Student: Which surface of the target, a DUF3277 family protein from Pseudomonadota, does this antibody Fv cover?

The target sequence is: MSAKTYAPGQVKIVMGAVALSGLAEDTFVTVAEIGEGITSVSGADGEVARSMSRDSRLRITVTLLQTSASNALLTAMHQADKASDGQGALPVAVTDLRGKSLHAADSAWIVKMPDAGYAAKSGNREWVIETGPSINVIGGNS

The starting Fv is: VH: QVQLQESGPGLVKPSETLSLTCTVSGFSDTYPIDHWVRQAPGKGLEWLGVIIFNGITRYNTPFTSRLTISVDTSKNQFSLKLSSVTAADTAVYYCAREEDGSLAHWGQGTLVTVSS VL: EIVLTQSPDFQSVTPKEKVTITCRASQSVVFALHWYQQKPDQSPKLLIKHATELMSGIPSRFSGSGSGTDFTLTINSLEAEDAATYYCQQHLLYPQTFGQGTKLEIK

Folding the sequences together gives this model.
């Protein structure tokens, strides 16, 4: 049994036809469910009921270096989406090429332009992407 | 490194379904992004569609009702089916693999003729 | 749909001349534009990605410039082997599209 490997450079983020580059050093992508999949309530006598949700929407937050060329591409995508009255929904995927994790949706959009801070040293740009129905698989690495 | 090869019948009758397979060899990623492009004789390149990660597809507008792109990861293959073909579908069909938005790797192409 | 219009459609050129091919997009593609070379009876070959990035193994006489809607492919000293058809392609939005092509022939 040898050591298992995670290579952050092998995590690929694709929005539409564009693979994003210039990712921030620390956490550069997070994938979160927007809704809760299974919830429960307890009745007056302690009996429990569970509710199963079909909501598989994801919020994907990608953090790019301020200097990343991908900022301009995401800007153009957001502007095109707004100009088309919402006809610009695009596929999205986050995948670990060295592992089995996959987060993907056929339809996704950029929620808003990131805040643009400027300081003495270079900073980051945080892009928020929301999805329609998704595949959300968290797997391991070899 | 990555090599692509189209295969399938070179002659298809009108109204039938054109079916092609692209076999990928060499280094391959776990979740590839693969395209079909065609070129009618003497004409330019026409993008047909893409299959993205785990079966997500996008098709060029004129083909949305006739085109199906699918993948068989166990065989390192992806395929194209174009239904209800006419003579206008006669072309060289290319498969291609994307890197960073560009079509970096192309198959050699296969001519498909639609004729009685 | 983003329409890419190349100019010229055809050009007869002399070896060692500088050749310029343009690609104009119907709306901004920022730098999501690529150039391909296709010789007769061959598959297209990627020359330049992202408007300006020369691919490994492509001669340095090729260069790309532009952003937004106006892009240029330049061949600084044409070689006989450069006779081919050249295509631009955008990947910013679906459907992805190609320009109509520019055919270069040697005089």
């Amino acid at each position: 049994m040898s050591a298992k490997t995670y290579a952050p450079g092998q995590v690929k983020i694709v929005m539409g036809a564009v693979a994003l580059s210039g990712l921030a050093e620390d956490t550069f992508v997070t994938v979160a469910e927007i809704g809760e999949g299974i919830t429960s309530v307890s009745g007056a006598d302690g009996e429990v009921a569970r509710s199963m949700s079909r909501d598989s929407r994801l919020r994907i937050t990608v953090t790019l270096l301020q200097t990343s060329a991908s900022n301009a591409l995401l800007t153009a995508m957001h502007q095109a989406d707004k100009a088309s009255d919402g006809q610009g929904a695009l596929p999205v995927a986050v995948t670990d090429l060295r592992g089995k994790s996959l987060h993907a949706a056929d339809s996704a959009w950029i929620v808003k332009m990131p805040d643009a801070g400027y300081a003495a040293k270079s900073g980051n740009r945080e892009w928020v992407i929301e999805t329609g129905p998704s595949i959300n698989v968290i797997g391991g690495n070899s | 490194q990555v090599q692509l090869q189209e295969s399938g019948p070179g002659l298809v009758k009108p109204s039938e379904t054109l079916s092609l397979t692209c076999t990928v060899s060499g280094f391959s990623d776990t979740y590839p992004i693969d395209h079909w492009v065609r070129q009618a004789p003497g004409k330019g390149l026409e993008w047909l569609g893409v299959i993205i990660f785990n079966g997500i597809t996008r098709y060029n507008t004129p083909f949305t009702s006739r085109l199906t792109i699918s993948v068989d990861t166990s065989k390192n293959q992806f395929s194209l089916k174009l239904s209800s073909v006419t003579a206008a579908d006669t072309a060289v069909y290319y498969c291609a693999r994307e890197e960073d938005g560009s079509l970096a790797h192309w198959g050699q192409g296969t001519l498909v003729t639609v004729s009685s | 749909e983003i329409v890419l219009t190349q100019s010229p459609d055809f050009q007869s050129v002399t070896p060692k001349e500088k050749v310029t091919i343009t690609c104009r997009a119907s709306q901004s593609v920022v730098f999501a534009l690529h150039w391909y070379q296709q010789k007769p009876d061959q598959s297209p070959k990627l020359l330049i990605k992202h408007a300006t990035e020369l691919m490994s193994g492509i001669p340095s006489r090729f260069s790309g410039s532009g952003s937004g809607t106006d892009f240029t492919l330049t061949i600084n000293s044409l070689e006989a082997e450069d006779a081919a058809t050249y295509y631009c392609q955008q990947h910013l939005l679906y459907p992805q599209t190609f320009g109509q092509g520019t055919k270069l022939e040697i005089k």

Tutor: It covers a largely hydrophobic patch made of strands, neighbouring loops and one face of a helix. Every structure and binding verdict here comes from computation, not from measurement. H: and L: mark the binder's heavy and light chains, and residues without a prefix belong to the target. Numbering runs sequentially along each chain, not by an antibody scheme.

At the start, CDR-H2 lies across the strands and reaches Pro91 and Asp106. CDR-L1 rests on the helix around Leu73, while CDR-L3 spans that helix and the loop around Ala17. Each mutant is built on the best design so far, the template, and compared with it.

Student: What does L:Ala32 to Trp do?

Tutor: It is predicted to impair binding. This CDR-L1 alanine just grazes Leu73, and with tryptophan the Fv cannot be placed reliably on the target. There may be too little room beside the helix for an indole ring.

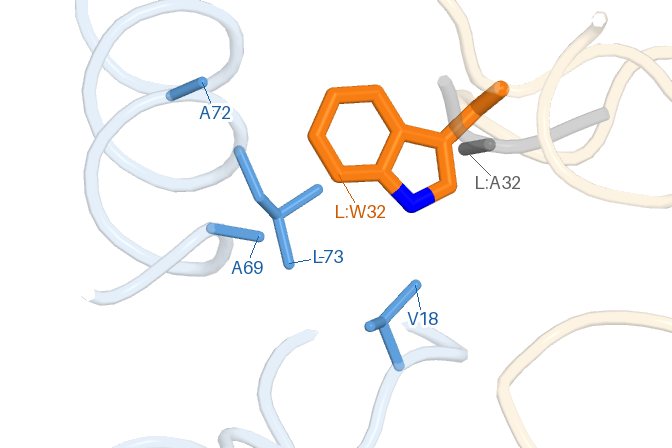
L:Ala32 to Trp near Val18, Ala69, Ala72 and Leu73, with the old side chain gray, the new one orange and target residues blue. In every panel, a dashed line is a polar contact in that particular model; some don't hold up in repeat predictions, and the text doesn't count them.

Student: How about H:Ile56 to Leu together with L:His91 to Asp?

Tutor: That mutant is a poorer predicted binder. In the template, H:Ile56 in CDR-H2 lies against Pro91 and Asp106, and L:His91 in CDR-L3 meets Ala17 and Val18. The mutant has no dependable bound model. A carboxylate beside those nonpolar loop residues could be costly, but either substitution might be responsible.

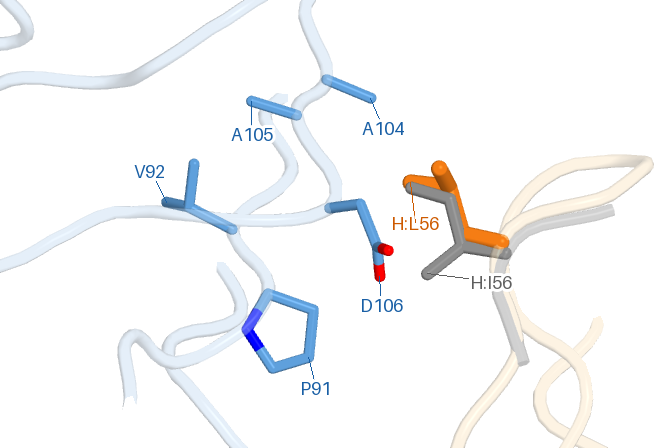
H:Ile56 to Leu, with Pro91, Val92, Ala104, Ala105 and Asp106.

Student: And L:His91 to Asn alone?

Tutor: It underperforms in silico, and its binding mode is uncertain. Asparagine is neutral, so charge cannot be the whole story at this position. Perhaps the histidine ring covers Ala17 and Val18 in a way that smaller polar groups cannot.

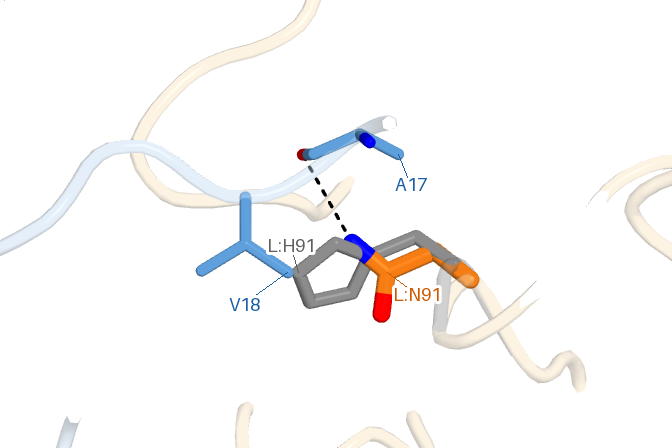
L:His91 to Asn beside Ala17 and Val18.

Student: What happens with H:Asp29 to Gly plus L:Ala32 to Gly?

Tutor: The pair is predicted to be harmful. The original contacts are marginal, with H:Asp29 in CDR-H1 brushing Leu97 and L:Ala32 brushing Leu73, yet the mutant yields no convincing complex. Glycine could loosen either loop, though the two effects cannot be separated.

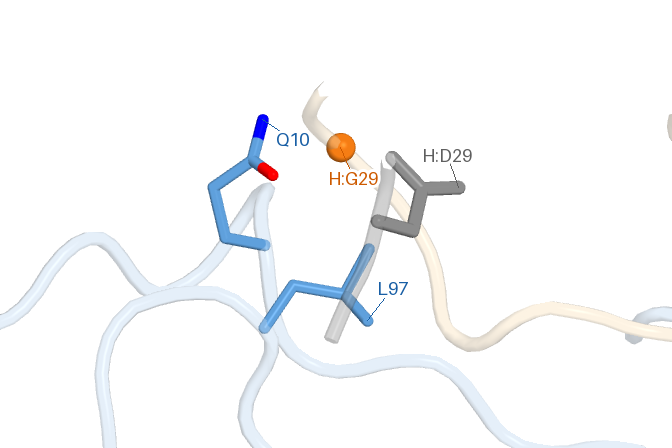
H:Asp29 to Gly near Gln10 and Leu97, with the mutant laid onto the template's pose.

Student: What about H:Phe53 to Met with L:Ala32 to Phe?

Tutor: This is also a poorer predicted binder, with no trustworthy placement. The template's H:Phe53 sits on the strand residues Val14, Ala93 and Thr95. Methionine might fit them less well, or phenylalanine at L:32 might crowd the helix, as suspected for tryptophan.

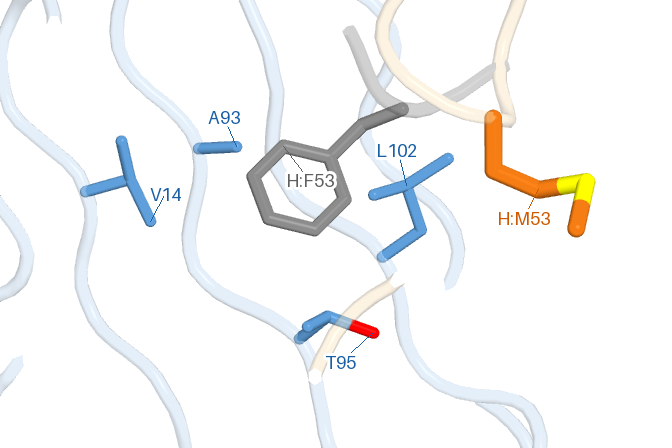
H:Phe53 to Met, superposed on the template's pose, with Val14, Ala93, Thr95 and Leu102.

Student: How does H:Arg58 to Asp fare?

Tutor: It is predicted to impair binding. This CDR-H2 arginine leans on Pro91, forms a salt bridge with Asp106 and hydrogen-bonds to that residue's backbone. With aspartate, no reliable complex emerges. The charge reversal probably replaces attraction to Asp106 with repulsion.

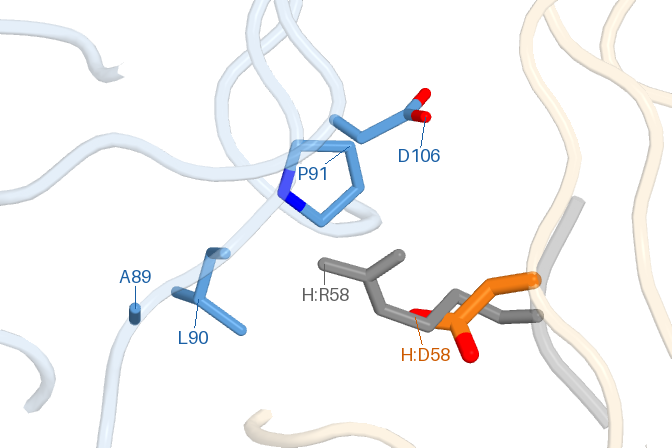
H:Arg58 to Asp, with Ala89, Leu90, Pro91 and Asp106.

Student: And H:Thr30 to Glu?

Tutor: It underperforms in silico, so the starting Fv remains the template. The threonine, in CDR-H1, only skims Leu97, and the mutant's position on the target is unresolved. So faint a contact does not explain the result.

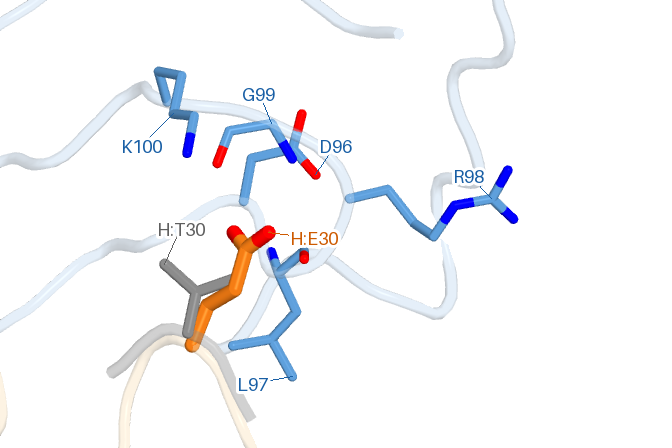
H:Thr30 to Glu, overlaid on the template's pose, near the target stretch from Asp96 to Lys100.

Student: What comes of H:Gly101 to Asn?

Tutor: It is a far better predicted binder and becomes the template. The glycine in CDR-H3 hardly reaches Ala17, whereas asparagine settles against Val18 and Ala19 and hydrogen-bonds to the Ala19 backbone. Elsewhere, L:His91 gains a hydrogen bond to the Ala17 backbone and H:Tyr31 meets Lys12, while L:Leu93 leaves Leu90. A loop with nonpolar side chains still has a polar main chain, and supplying partners for it plausibly explains the gain.

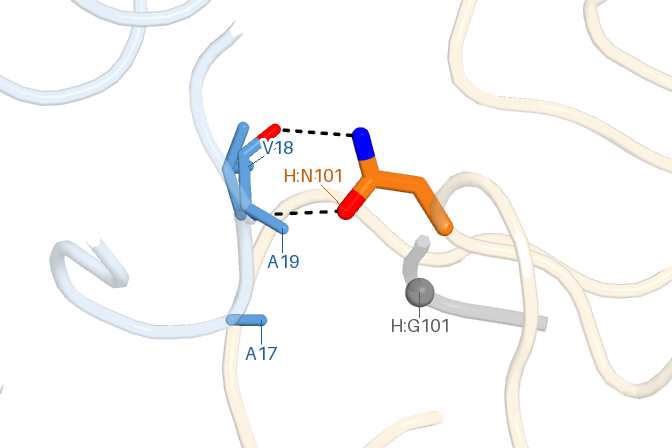
H:Gly101 to Asn alongside Ala17, Val18 and Ala19.

Student: On that template, what does H:Asp29 to Glu do?

Tutor: It is predicted to be harmless, but brings no gain and is not kept. Aspartate is at the fringe of Leu97, and glutamate finds no lasting contact. H:Asn101 also loses its packing against Ala19. The length of an acidic side chain seems to matter little at this edge.

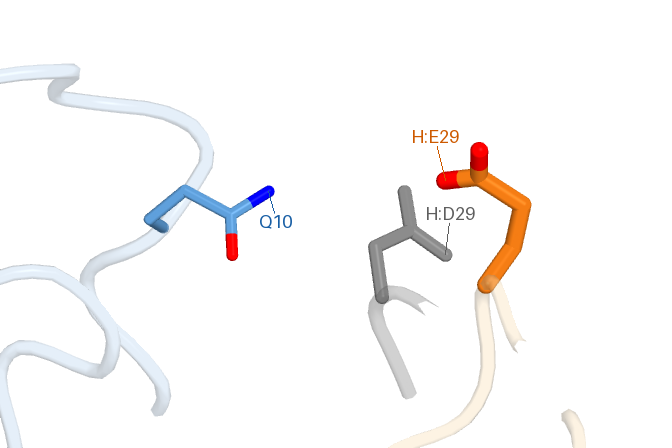
H:Asp29 to Glu, shown with Gln10.

Student: And L:Tyr94 to Ser?

Tutor: Predicted binding is about the same, and the template stands. The CDR-L3 tyrosine covers Gly16, Ala17 and Pro91, while serine merely grazes Ala17. H:Phe53 loses Ala93, H:Ile56 loses Pro91, and H:Arg58 loses its hydrogen bond to the Asp106 backbone. In exchange, H:Asn54 hydrogen-bonds to Thr95, H:Ile56 reaches Leu102, and the backbones of L:Leu92 and Ala17 form a hydrogen bond. These adjustments may offset the missing ring.

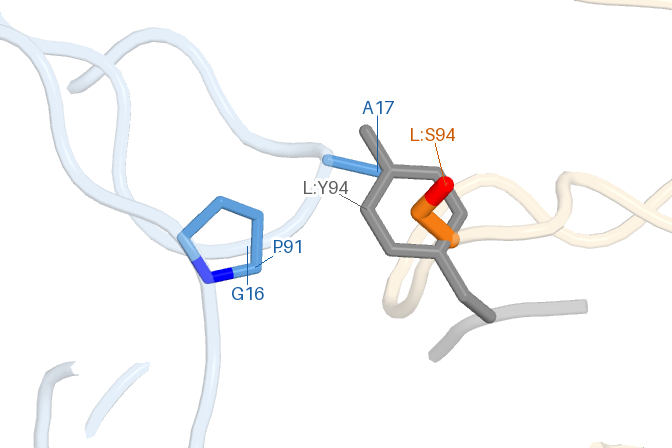
L:Tyr94 to Ser, with Gly16, Ala17 and Pro91.

Student: What about H:Phe53 to Asn combined with L:Phe31 to Leu?

Tutor: Together they are predicted to be harmless, and neither is carried forward. H:Asn53 gives up Val14, Ala93 and Thr95 for a glancing contact with Leu97. L:Leu31 does not maintain the phenylalanine's hold on Ala69 and Leu73. A new hydrogen bond from H:Tyr31 to Thr95 may compensate, though the contacts do not fully explain this tolerance.

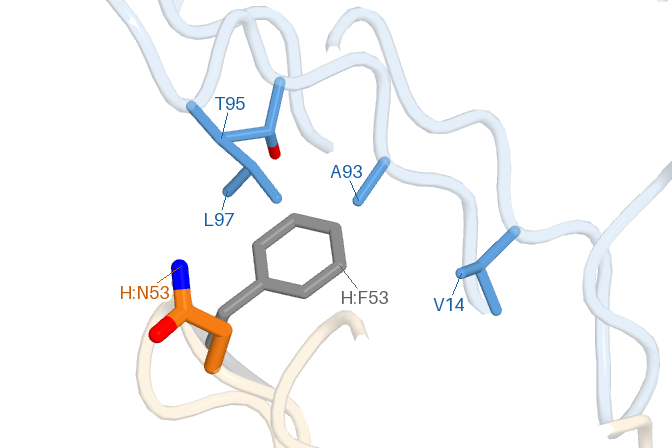
H:Phe53 to Asn among Val14, Ala93, Thr95 and Leu97.

Student: And H:Phe53 to Asp by itself?

Tutor: It roughly matches the template in silico, so phenylalanine stays. The Fv shifts, and aspartate lies against Thr95 and Leu97, leaving Val14 and Ala93. H:Pro32 picks up Leu97, H:Ile56 moves from Pro91 to Leu102, and L:Leu92 makes the backbone hydrogen bond with Ala17. H:Asn54 loses Leu102, and H:Arg58 loses its bond to the Asp106 backbone. The interface appears able to rearrange around a small polar residue here.

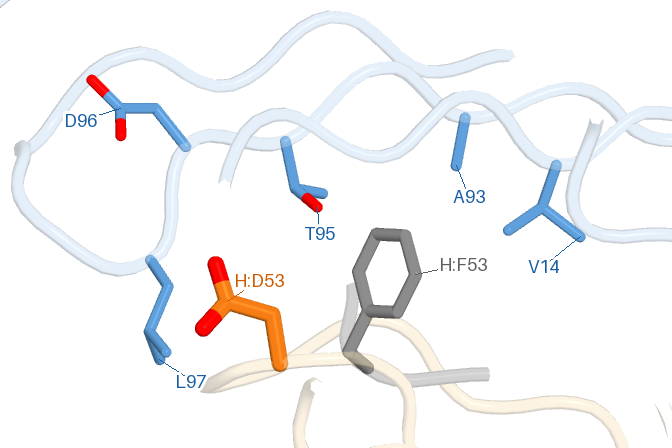
H:Phe53 to Asp, with Val14, Ala93, Thr95, Asp96 and Leu97.

Student: How does H:Ile52 to Pro with H:Gly55 to Val turn out?

Tutor: The pair is predicted to improve binding, and both enter the template. Proline gives up the isoleucine's contact with Pro91, while valine rests on Leu102, where glycine has no stable contact. H:Phe53 trades Ala93 for Lys12 and Leu97, H:Asn54 leaves Leu102, and H:Ile56 leaves Pro91. The backbone bond between L:Leu92 and Ala17 also forms. Valine offers Leu102 a nonpolar partner and proline may reshape CDR-H2, but neither can be credited alone.

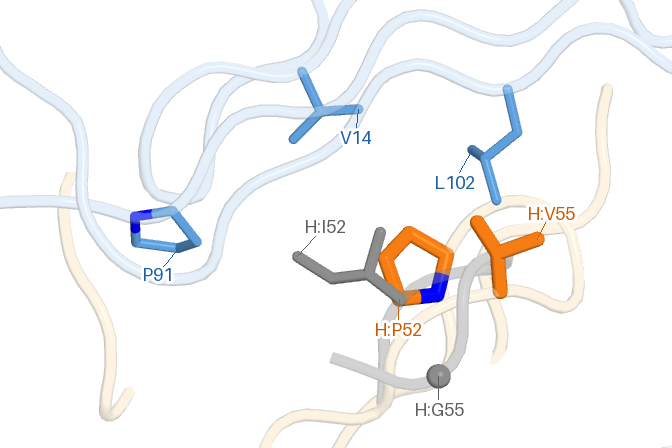
H:Ile52 to Pro and H:Gly55 to Val, with Val14, Pro91 and Leu102.

Student: What does L:Gln96 to Leu do?

Tutor: It outperforms the template in silico and is kept. The CDR-L3 glutamine sits against Ala17, which leucine only brushes, while H:Ile56 gains contact with Leu102. Leucine may suit the nonpolar surroundings better, but its direct contact does not account for the improvement.

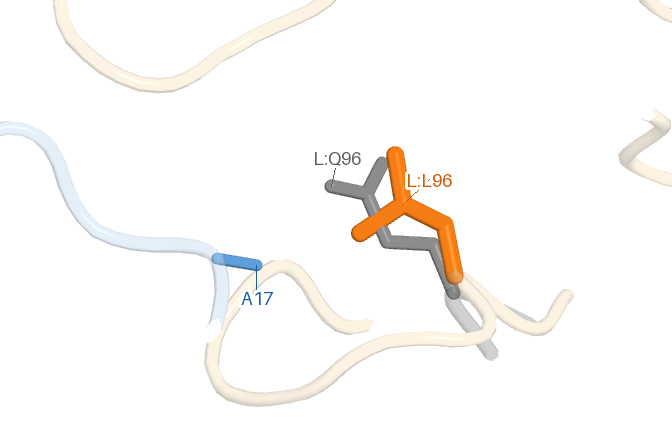
L:Gln96 to Leu next to Ala17.

Student: Which design is best overall?

Tutor: The one carrying H:Ile52 to Pro, H:Gly55 to Val, H:Gly101 to Asn and L:Gln96 to Leu. It is a far better predicted binder than the start, and its interface is modelled with confidence.

Its sequence is: VH: QVQLQESGPGLVKPSETLSLTCTVSGFSDTYPIDHWVRQAPGKGLEWLGVIPFNVITRYNTPFTSRLTISVDTSKNQFSLKLSSVTAADTAVYYCAREEDNSLAHWGQGTLVTVSS VL: EIVLTQSPDFQSVTPKEKVTITCRASQSVVFALHWYQQKPDQSPKLLIKHATELMSGIPSRFSGSGSGTDFTLTINSLEAEDAATYYCQQHLLYPLTFGQGTKLEIK

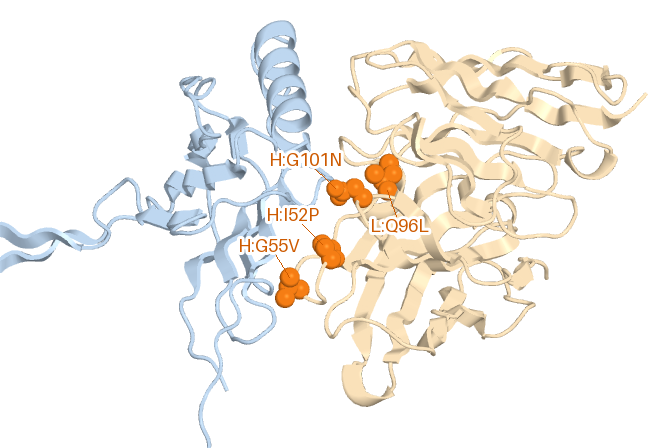
The whole final complex, with the target pale blue, the binder pale orange and side chains that differ from the start as orange spheres.

Student: So what does this target want from a binder?

Tutor: Above all, the predictions favor hydrogen bonds to the loop backbone from Ala17 to Ala19. The H:Asn101 amide and the L:Leu92 backbone supply them, with the L:His91 ring alongside. They also favor a positive charge, H:Arg58, opposite Asp106.

Nonpolar side chains cover most of the rest. L:Val30, L:Phe31 and L:Leu92 lie on the helix, L:Leu93 on Leu90, and H:Phe53 and H:Ile56 on the strands. L:Leu96 and the pairing of H:Pro52 with H:Val55 are favored too, although none is a main contact in the final complex. The rings at H:53, L:31 and L:94 appear replaceable, at least with H:Asn101 present.

The predictions argue against aspartate at H:58, glutamate at H:30, asparagine at L:91 and tryptophan at L:32. Histidine at L:91 and alanine at L:32 remain the safer choices, though their other replacements appear only in paired substitutions.